User: My target is the molybdopterin synthase sulfur carrier subunit from Reinekea: MNTITVKFFARLREQSGVDAMDLEIGDMTKLSELIAQLQDQHQDWTILQQKNLMAAVNHSMITDDCLLAAGDEVALFPPVTGG

The starting design is an antibody Fv: VH: QVQLPESGPRLVKPSETLSLTCSVSGESVTNSDNIWTWIRQHPGKGLEWIGNIYHDGSTHYSPSLKTRLTISIDTSKNQFYLRLNSATAADTAVYYCARFNTNLGVTGTSHYGMDVWGQGTTVTVSS VL: DIVMTQSPLSLPVTPGEPASISCRSSQSIEYLFGALYLDWYLQKPGQSPQLLIYLGSNRASGVPDRFSGSGSGTYFTLKISRVEAEDVGVYYCMQRFEDPWTFGQGTKVEIK

Here is the predicted structure of the unmutated complex.
């Protein structure tokens, strides 16, 4: 099993009350699938449901889907004003 | 292993309340990985989503049924319920309960989605 | 509500041949990084629906690899590379991008 860390920032952290969580994922799990899991589990986190949510993996901004590996850190945050 | 038998009256009179029970075995209704779902299928027709209840008791309802619909959960009996008030003949259908699994990390299985369904129970609304 | 439209509604097949079912949504059901909030179900005669494909292209456990899902935006396809007799039934696409969750009308696959 692969363990990854998901961190929540800005208004998403405030809305959720969660700074970070560890998640178990299967082999060949993509970032898009992880995000879908979180969205399905946290329907009341309306910022998480936004179309323009941003993500970084291991401190690098992500614009295309990618496979996740054990020990990866995924950061999720809403878009910043002026960005 | 996980089973979701539906139960309740098969005949309901117009204007009365349609009430169904989904009995969950093999896991707890409080499992935060799961969304508990009601689906129905009208005679000779396709599938229609009725609504969801989450482990924390929050609910999402089909807008077409929302004013008559209550979905609830009883953690002590490990069951969740469908109540549809003011039944009409249009509510005649096979009713299914289902588990929506939201956990991608289950070893040896990738059952994300409505992976467990009850066998279905037919409810006829008629005089 | 997002309307899901399947084609064809009836699909007679010969065992051993490929089959293809399309599903179109009235608006995009694609999310971040191409995630498709589209699942496929098969309802065999006299049975409850069973999950085949989740999130557009992922096979559920125990589903044979002759089934594949694909698509993007508003157009999605379920393919069966070599149809077997056990594949008969009604196939449904379902979107869960937003409430209410909605199904296509169903595609009845049967042996001719």
């Amino acid at each position: 099993m692969n363990t990854i860390t998901v961190k929540f920032f800005a208004r998403l952290r405030e809305q959720s009350g969660v700074d970070a969580m560890d998640l178990e994922i299967g082999d060949m799990t993509k970032l898009s699938e992880l995000i879908a899991q979180l969205q399905d589990q946290h329907q009341d986190w309306t910022i998480l449901q936004q179309k323009n949510l941003m993500a970084a993996v291991n401190h690098s901004m992500i614009t295309d889907d990618c496979l996740l590996a054990a020990g990866d850190e995924v950061a999720l945050f809403p878009p910043v004003t002026g960005g | 292993q996980v089973q979701l038998p539906e139960s309740g009256p098969r005949l309901v009179k117009p204007s009365e309340t349609l009430s169904l029970t989904c009995s969950v075995s093999g896991e707890s209704v409080t499992n935060s990985d799961n969304i508990w779902t009601w689906i129905r299928q009208h005679p000779g027709k396709g599938l229609e989503w009725i609504g969801n209840i989450y482990h924390d008791g929050s609910t999402h309802y089909s807008p077409s049924l929302k004013t008559r619909l209550t979905i609830s959960i009883d953690t002590s009996k490990n069951q969740f319920y469908l109540r549809l008030n003011s039944a009409t003949a249009a509510d005649t259908a096979v009713y299914y309960c289902a588990r929506f699994n939201t956990n991608l990390g289950v070893t040896g299985t990738s059952h994300y989605g409505m992976d467990v369904w009850g066998q279905g129970t037919t409810v006829t609304v008629s005089s | 509500d997002i309307v899901m439209t399947q084609s064809p509604l009836s699909l007679p097949v010969t065992p051993g041949e490929p089959a293809s079912i399309s599903c179109r949504s009235s608006q995009s059901i694609e999310y971040l990084f191409g995630a498709l909030y589209l699942d496929w179900y098969l309802q065999k005669p006299g049975q409850s629906p069973q999950l085949l494909i989740y999130l557009g292209s992922n096979r559920a456990s125990g589903v044979p690899d002759r089934f594949s899902g694909s698509g993007s935006g508003t157009y999605f396809t379920l393919k069966i590379s070599r149809v077997e007799a056990e594949d008969v039934g009604v196939y449904y696409c379902m979107q869960r991008f937003e409430d209410p969750w909605t199904f296509g009308q169903g595609t009845k696959v049967e042996i001719k």

How does it sit on the target?

Expert: All structures and binding effects here are computed predictions, not measurements. Numbering runs sequentially along each chain.

The antibody straddles the target helix that carries Q37, Q39 and D40. Heavy CDR-H3 lies along it, and light R96 forms a salt bridge with target D40. Heavy CDR-H2 covers target Q43, while light CDR-L1 reaches the target loops around K51 and I62.

User: I'm tempted to drop light Y37K. Would I miss a better binder?

Expert: Light Y37, in CDR-L1, rests on target A36 and hydrogen-bonds to Q39. Keep the replacement: it is predicted to bind better and becomes the working design. Lysine retains both contacts and adds a salt bridge to target D40, which probably explains the gain.

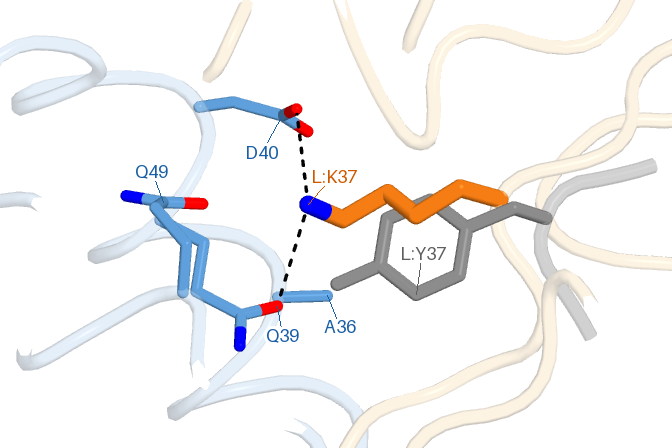
Light Y37K, with the old side chain gray, the new one orange, and target A36, Q39 and D40 blue. Throughout, dashed lines are the polar contacts of just the one model drawn; the text goes by what most predictions agree on, which may be fewer bonds.

User: Characterise the effect of light D99E on binding.

Expert: Light D99, in CDR-L3, only grazes target Q43. The predicted effect is neutral, so aspartate stays. Glutamate is just as peripheral, its extra length apparently finding no partner.

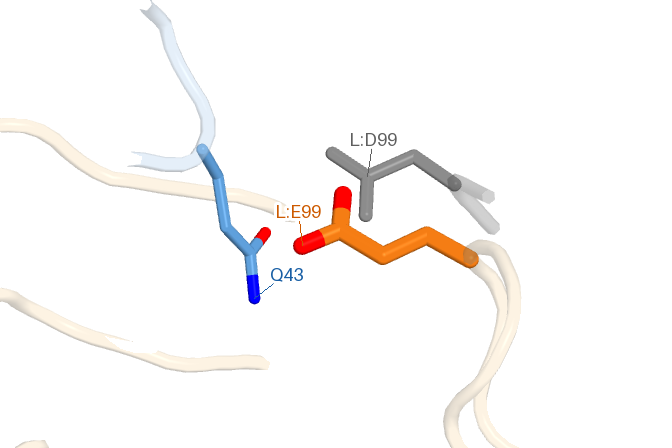
Light D99E beside target Q43.

User: With light A35L, is binding tightened or loosened?

Expert: Light A35, in CDR-L1, touches target S32. Modelled binding seems neither tighter nor looser, so alanine stays. Leucine also reaches target A36, but neighbouring light L32 loses a backbone hydrogen bond to target K51, perhaps cancelling any benefit.

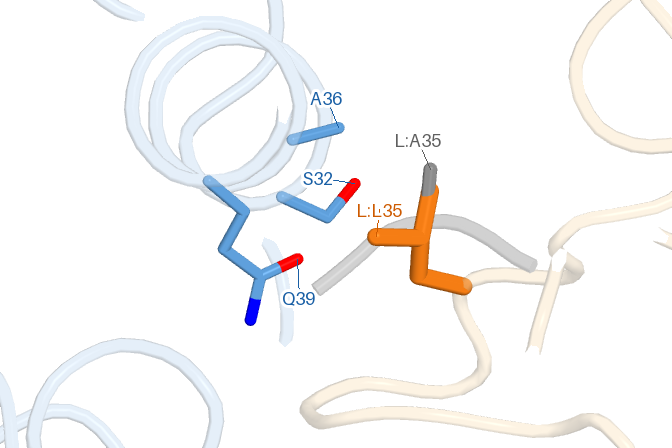
Light A35L with target S32, A36 and Q39.

User: Compare heavy G105I with the working design: which binds more tightly?

Expert: Heavy G105, in CDR-H3, scarcely meets target I25 and G26. The variant is predicted to bind more tightly and is carried forward. Isoleucine settles against target L23, I25, T29, E33, L34 and Q37, while its backbone hydrogen-bonds to G26, T29 and Q37. The gain could come from burying nonpolar surface or from restraining a loop that glycine leaves flexible.

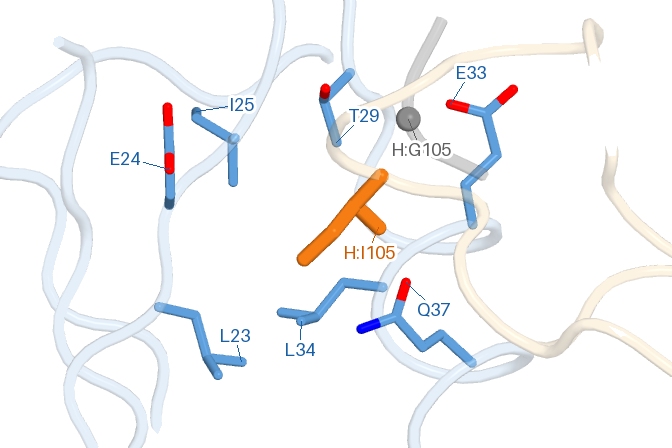
Heavy G105I with target L23, I25, T29 and Q37, the old binder laid onto the new pose.

User: Say whether light S28Q hurts or helps.

Expert: Light S28, in CDR-L1, brushes target K51. The replacement is expected to do neither and is left out. Glutamine hardly engages that lysine either, so a longer neutral side chain seems to add little.

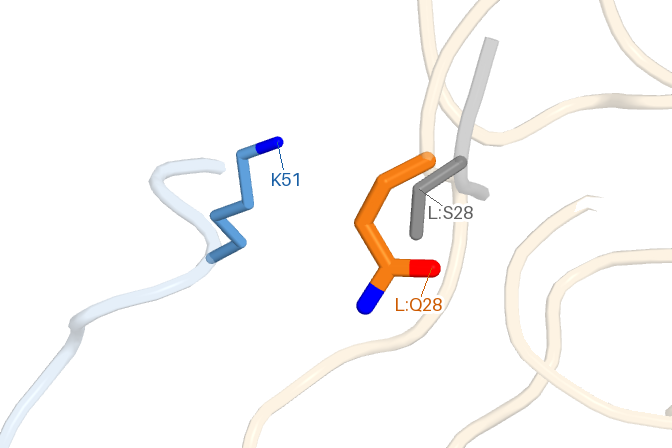
Light S28Q beside target K51.

User: Describe how heavy I35A with light F33L binds compared with the working design.

Expert: Heavy I35, in CDR-H1, skims target D40 and Q43; light F33, in CDR-L1, lies against target I62, T63 and D64. Predicted binding is about the same, and neither replacement is kept. The alanine has no lasting contact, while the leucine covers target M54, A55, I62 and T63. That patch appears to accept either hydrophobic side chain.

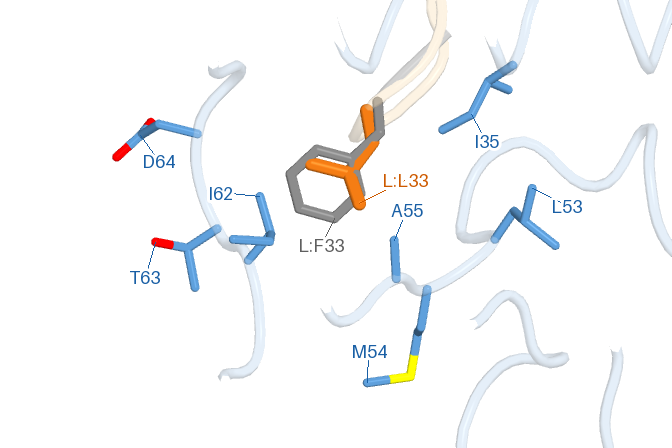
Light F33L with target M54, A55, I62 and T63.

User: If I drop heavy I105A, am I passing up a better binder?

Expert: Heavy I105 spans target L23, I25, T29 and the helix. You aren't: computed binding is about the same, so isoleucine stays. Alanine touches only target E24 and I25, though heavy T102, L104 and Y112 gain contacts. The earlier gain may therefore owe more to replacing glycine than to isoleucine's bulk.

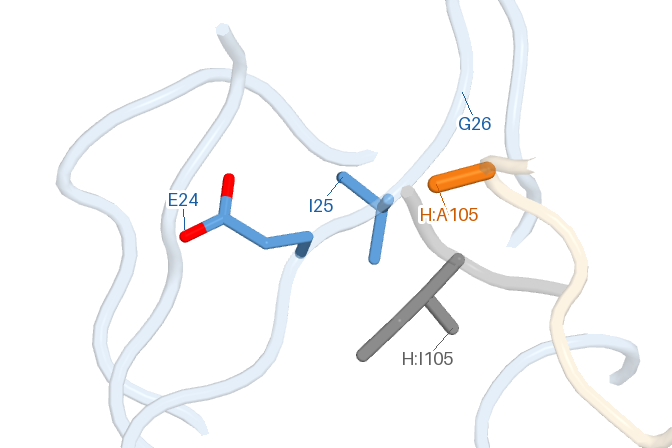
Heavy I105A with target E24, I25 and G26, the old binder laid onto the new pose.

User: How would you characterise the effect of light Y31S?

Expert: Light Y31, in CDR-L1, leans on target Q39. The prediction is unfavourable: binding suffers, and tyrosine stays. Serine hydrogen-bonds to target Q39, but an exposed hydrogen bond competes with water and probably cannot replace the ring's broad contact.

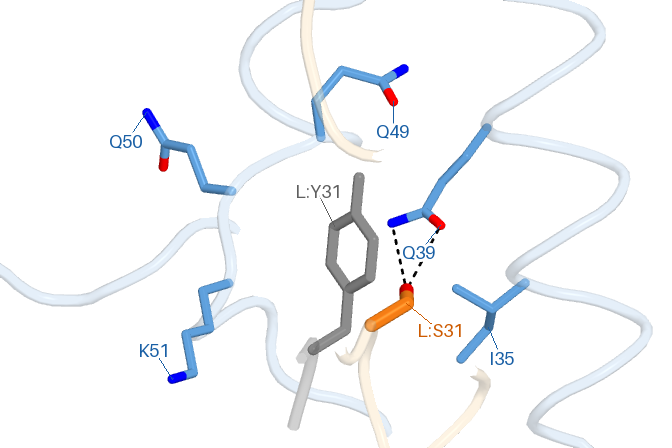
Light Y31S with target Q39, Q49, Q50 and K51.

User: Does light Y31D tighten or loosen binding?

Expert: This removes the same ring from target Q39. Binding loosens, by the look of the prediction, so the working design stands. Aspartate hardly reaches that glutamine, and elsewhere heavy D56 comes close to like-charged target D44. Lost ring packing is again a likely cause.

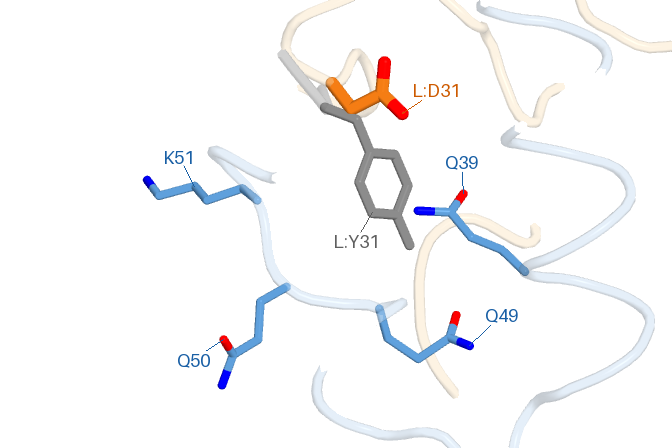
Light Y31D with target Q39, Q49, Q50 and K51.

User: Which binds more tightly, heavy H60Q or the working design?

Expert: Heavy H60, in CDR-H2, sits against target Q43. Their predicted binding looks equivalent, so histidine stays. Glutamine makes the same contact, suggesting that it needs no ring.

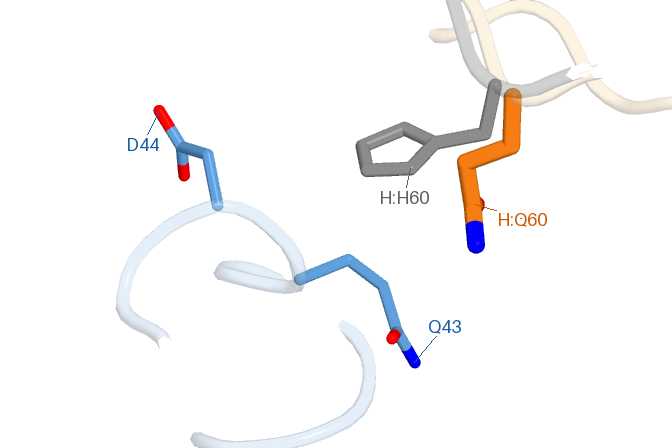
Heavy H60Q with target Q43 and D44.

User: Do heavy I35T and heavy I105F together hurt or help?

Expert: Heavy I35 lies at the fringe of target D40 and Q43, while heavy I105 nestles between target I25 and the helix. The pair is predicted to hurt binding greatly and is discarded. Threonine makes no steady contact. Phenylalanine touches target E24, I25 and T29 but loses isoleucine's backbone hydrogen bonds, and heavy Y54 loses its bonds to target D40 and Q43. The ring may be too bulky, though neither replacement is tested alone.

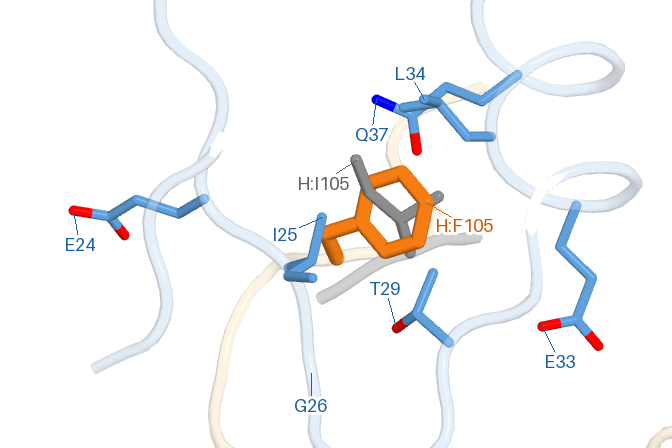
Heavy I105F with target E24, I25, G26 and T29.

User: Describe how heavy T102N binds relative to the working design.

Expert: Heavy T102, in CDR-H3, fits against target D40 and Q41 and hydrogen-bonds to Q41. The variant is predicted to bind far more weakly, so threonine stays. Asparagine still touches target Q41 but bonds to the Q37 backbone instead, and heavy I105 loses its hold on target L23 and T29. Threonine's compact, branched shape may help seat the whole loop.

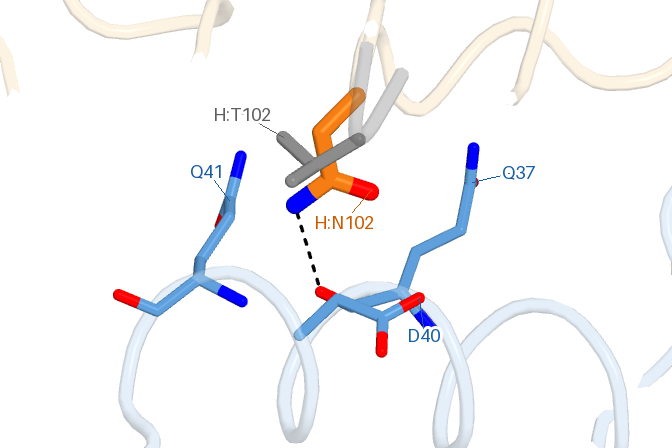
Heavy T102N with target Q37, D40 and Q41.

User: I'm tempted to drop light Y31L with light F33D. Would I miss a better binder?

Expert: Light Y31 rests on target Q39, and light F33 on target I62, T63 and D64. Drop the pair; predicted binding declines. Leucine touches target A36 and Q39, while aspartate sits near negatively charged target D64. Repulsion and the loss of either ring are plausible causes that this design cannot separate.

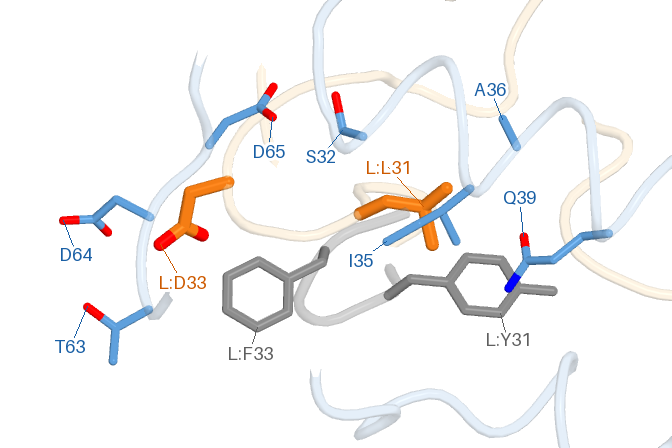
Light Y31L and F33D with target A36, Q39, T63 and D64.

User: Characterise the effect of heavy Y54R with light S28D.

Expert: Heavy Y54, in CDR-H2, contacts target Q41 and hydrogen-bonds to Q43 and the D40 backbone; light S28 only grazes target K51. The effect is favourable: predicted binding improves, and both join the working design. Arginine keeps the hydrogen bonds with less packing, and aspartate forms a salt bridge with target K51. That charge pair is a plausible reason, since glutamine there changes little, but arginine may contribute too.

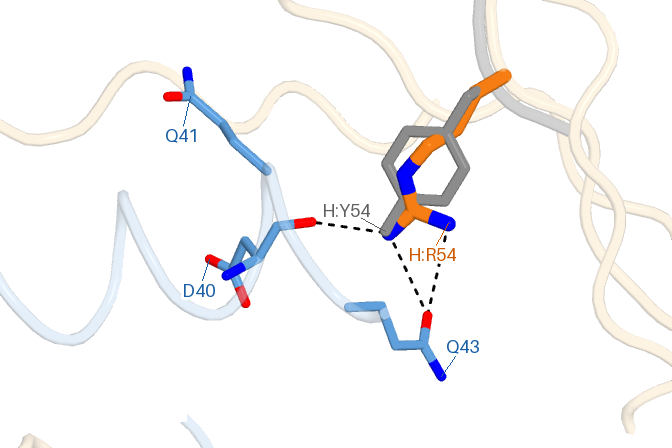
Heavy Y54R with target D40, Q41 and Q43.

User: With light L32R and light A35I, is binding tightened or loosened?

Expert: Light L32, in CDR-L1, touches target N52 and shares a backbone hydrogen bond with K51; light A35 now scarcely meets target S32 and A36. Binding is tightened, going by the prediction, and both are carried forward. Arginine keeps that bond and adds one to the target L53 backbone, while isoleucine lies against target S32 and I35. Either could help, although leucine's neutral result at light 35 suggests that bulk alone is insufficient.

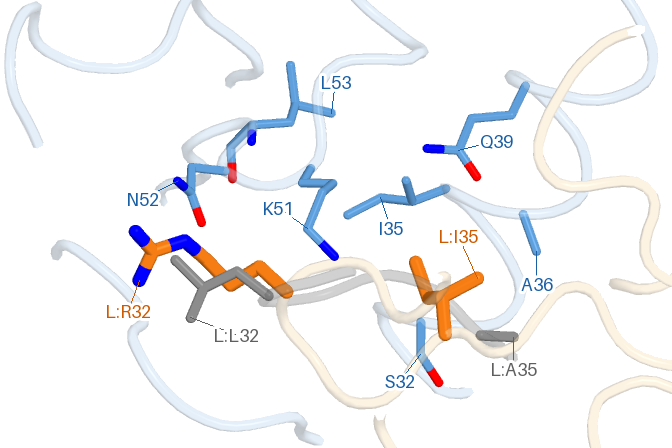
Light L32R and A35I with target S32, I35, K51 and L53.

User: Compare heavy H60N plus light K37Y with the working design: which binds more tightly?

Expert: Heavy H60 rests on target Q43; light K37 touches target A36, hydrogen-bonds to Q39 and pairs with D40. The working design is predicted to bind more tightly and stays. Asparagine nearly loses target Q43, and tyrosine keeps only the Q39 bond. Losing the salt bridge probably matters, given the result for light Y37K alone, but the heavy replacement may share the blame.

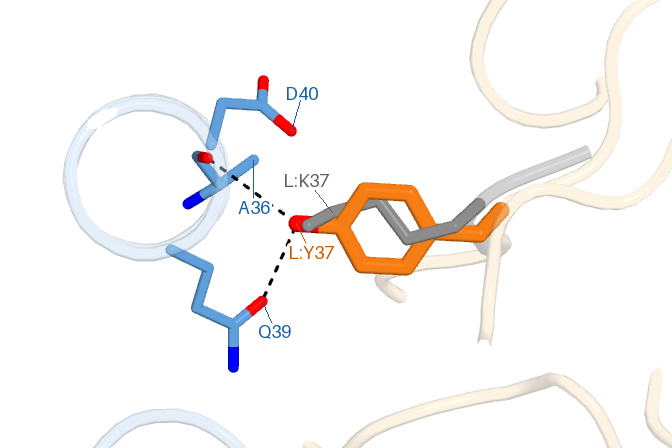
Light K37Y with target A36, Q39 and D40.

User: Which design comes out best overall?

Expert: The one with heavy Y54R and G105I and light S28D, L32R, A35I and Y37K. It is predicted to bind far better than the start, with a confidently modelled interface.

Its sequence is: VH: QVQLPESGPRLVKPSETLSLTCSVSGESVTNSDNIWTWIRQHPGKGLEWIGNIRHDGSTHYSPSLKTRLTISIDTSKNQFYLRLNSATAADTAVYYCARFNTNLIVTGTSHYGMDVWGQGTTVTVSS VL: DIVMTQSPLSLPVTPGEPASISCRSSQDIEYRFGILKLDWYLQKPGQSPQLLIYLGSNRASGVPDRFSGSGSGTYFTLKISRVEAEDVGVYYCMQRFEDPWTFGQGTKVEIK

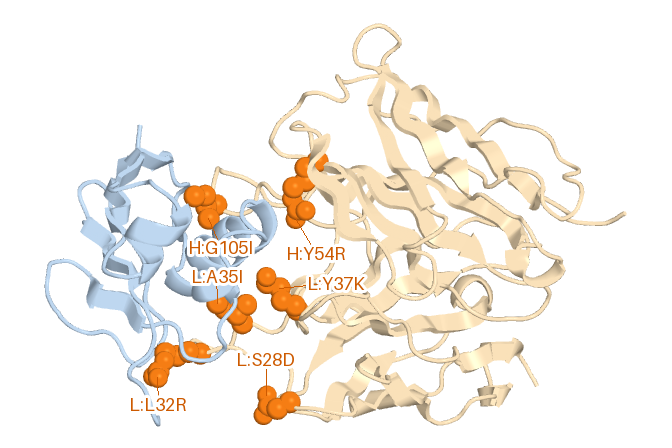
The final complex, target pale blue and binder pale orange, with side chains that differ from the start as orange spheres.

User: What does this target want from a binder?

Expert: The predictions favour surrounding target D40 with positive charges and hydrogen-bond donors: light K37 and R96, and heavy R54 and Y112. Beside them, they favour threonine at heavy 102 against target Q41, and isoleucine or alanine over glycine at heavy 105.

In light CDR-L1, they favour tyrosine at 31 against target Q39 and a hydrophobic side chain at 33 against target I62. Light D28 facing target K51, light R32 reaching the target L53 backbone and light I35 on the helix also belong to the favoured design, though each, like heavy R54, is supported only as part of a pair.

They argue against serine or aspartate at light 31, asparagine at heavy 102 and a return to tyrosine at light 37. Less certainly, because the evidence comes from paired replacements, they disfavour an aromatic ring at heavy 105 and a negative charge at light 33, next to target D64.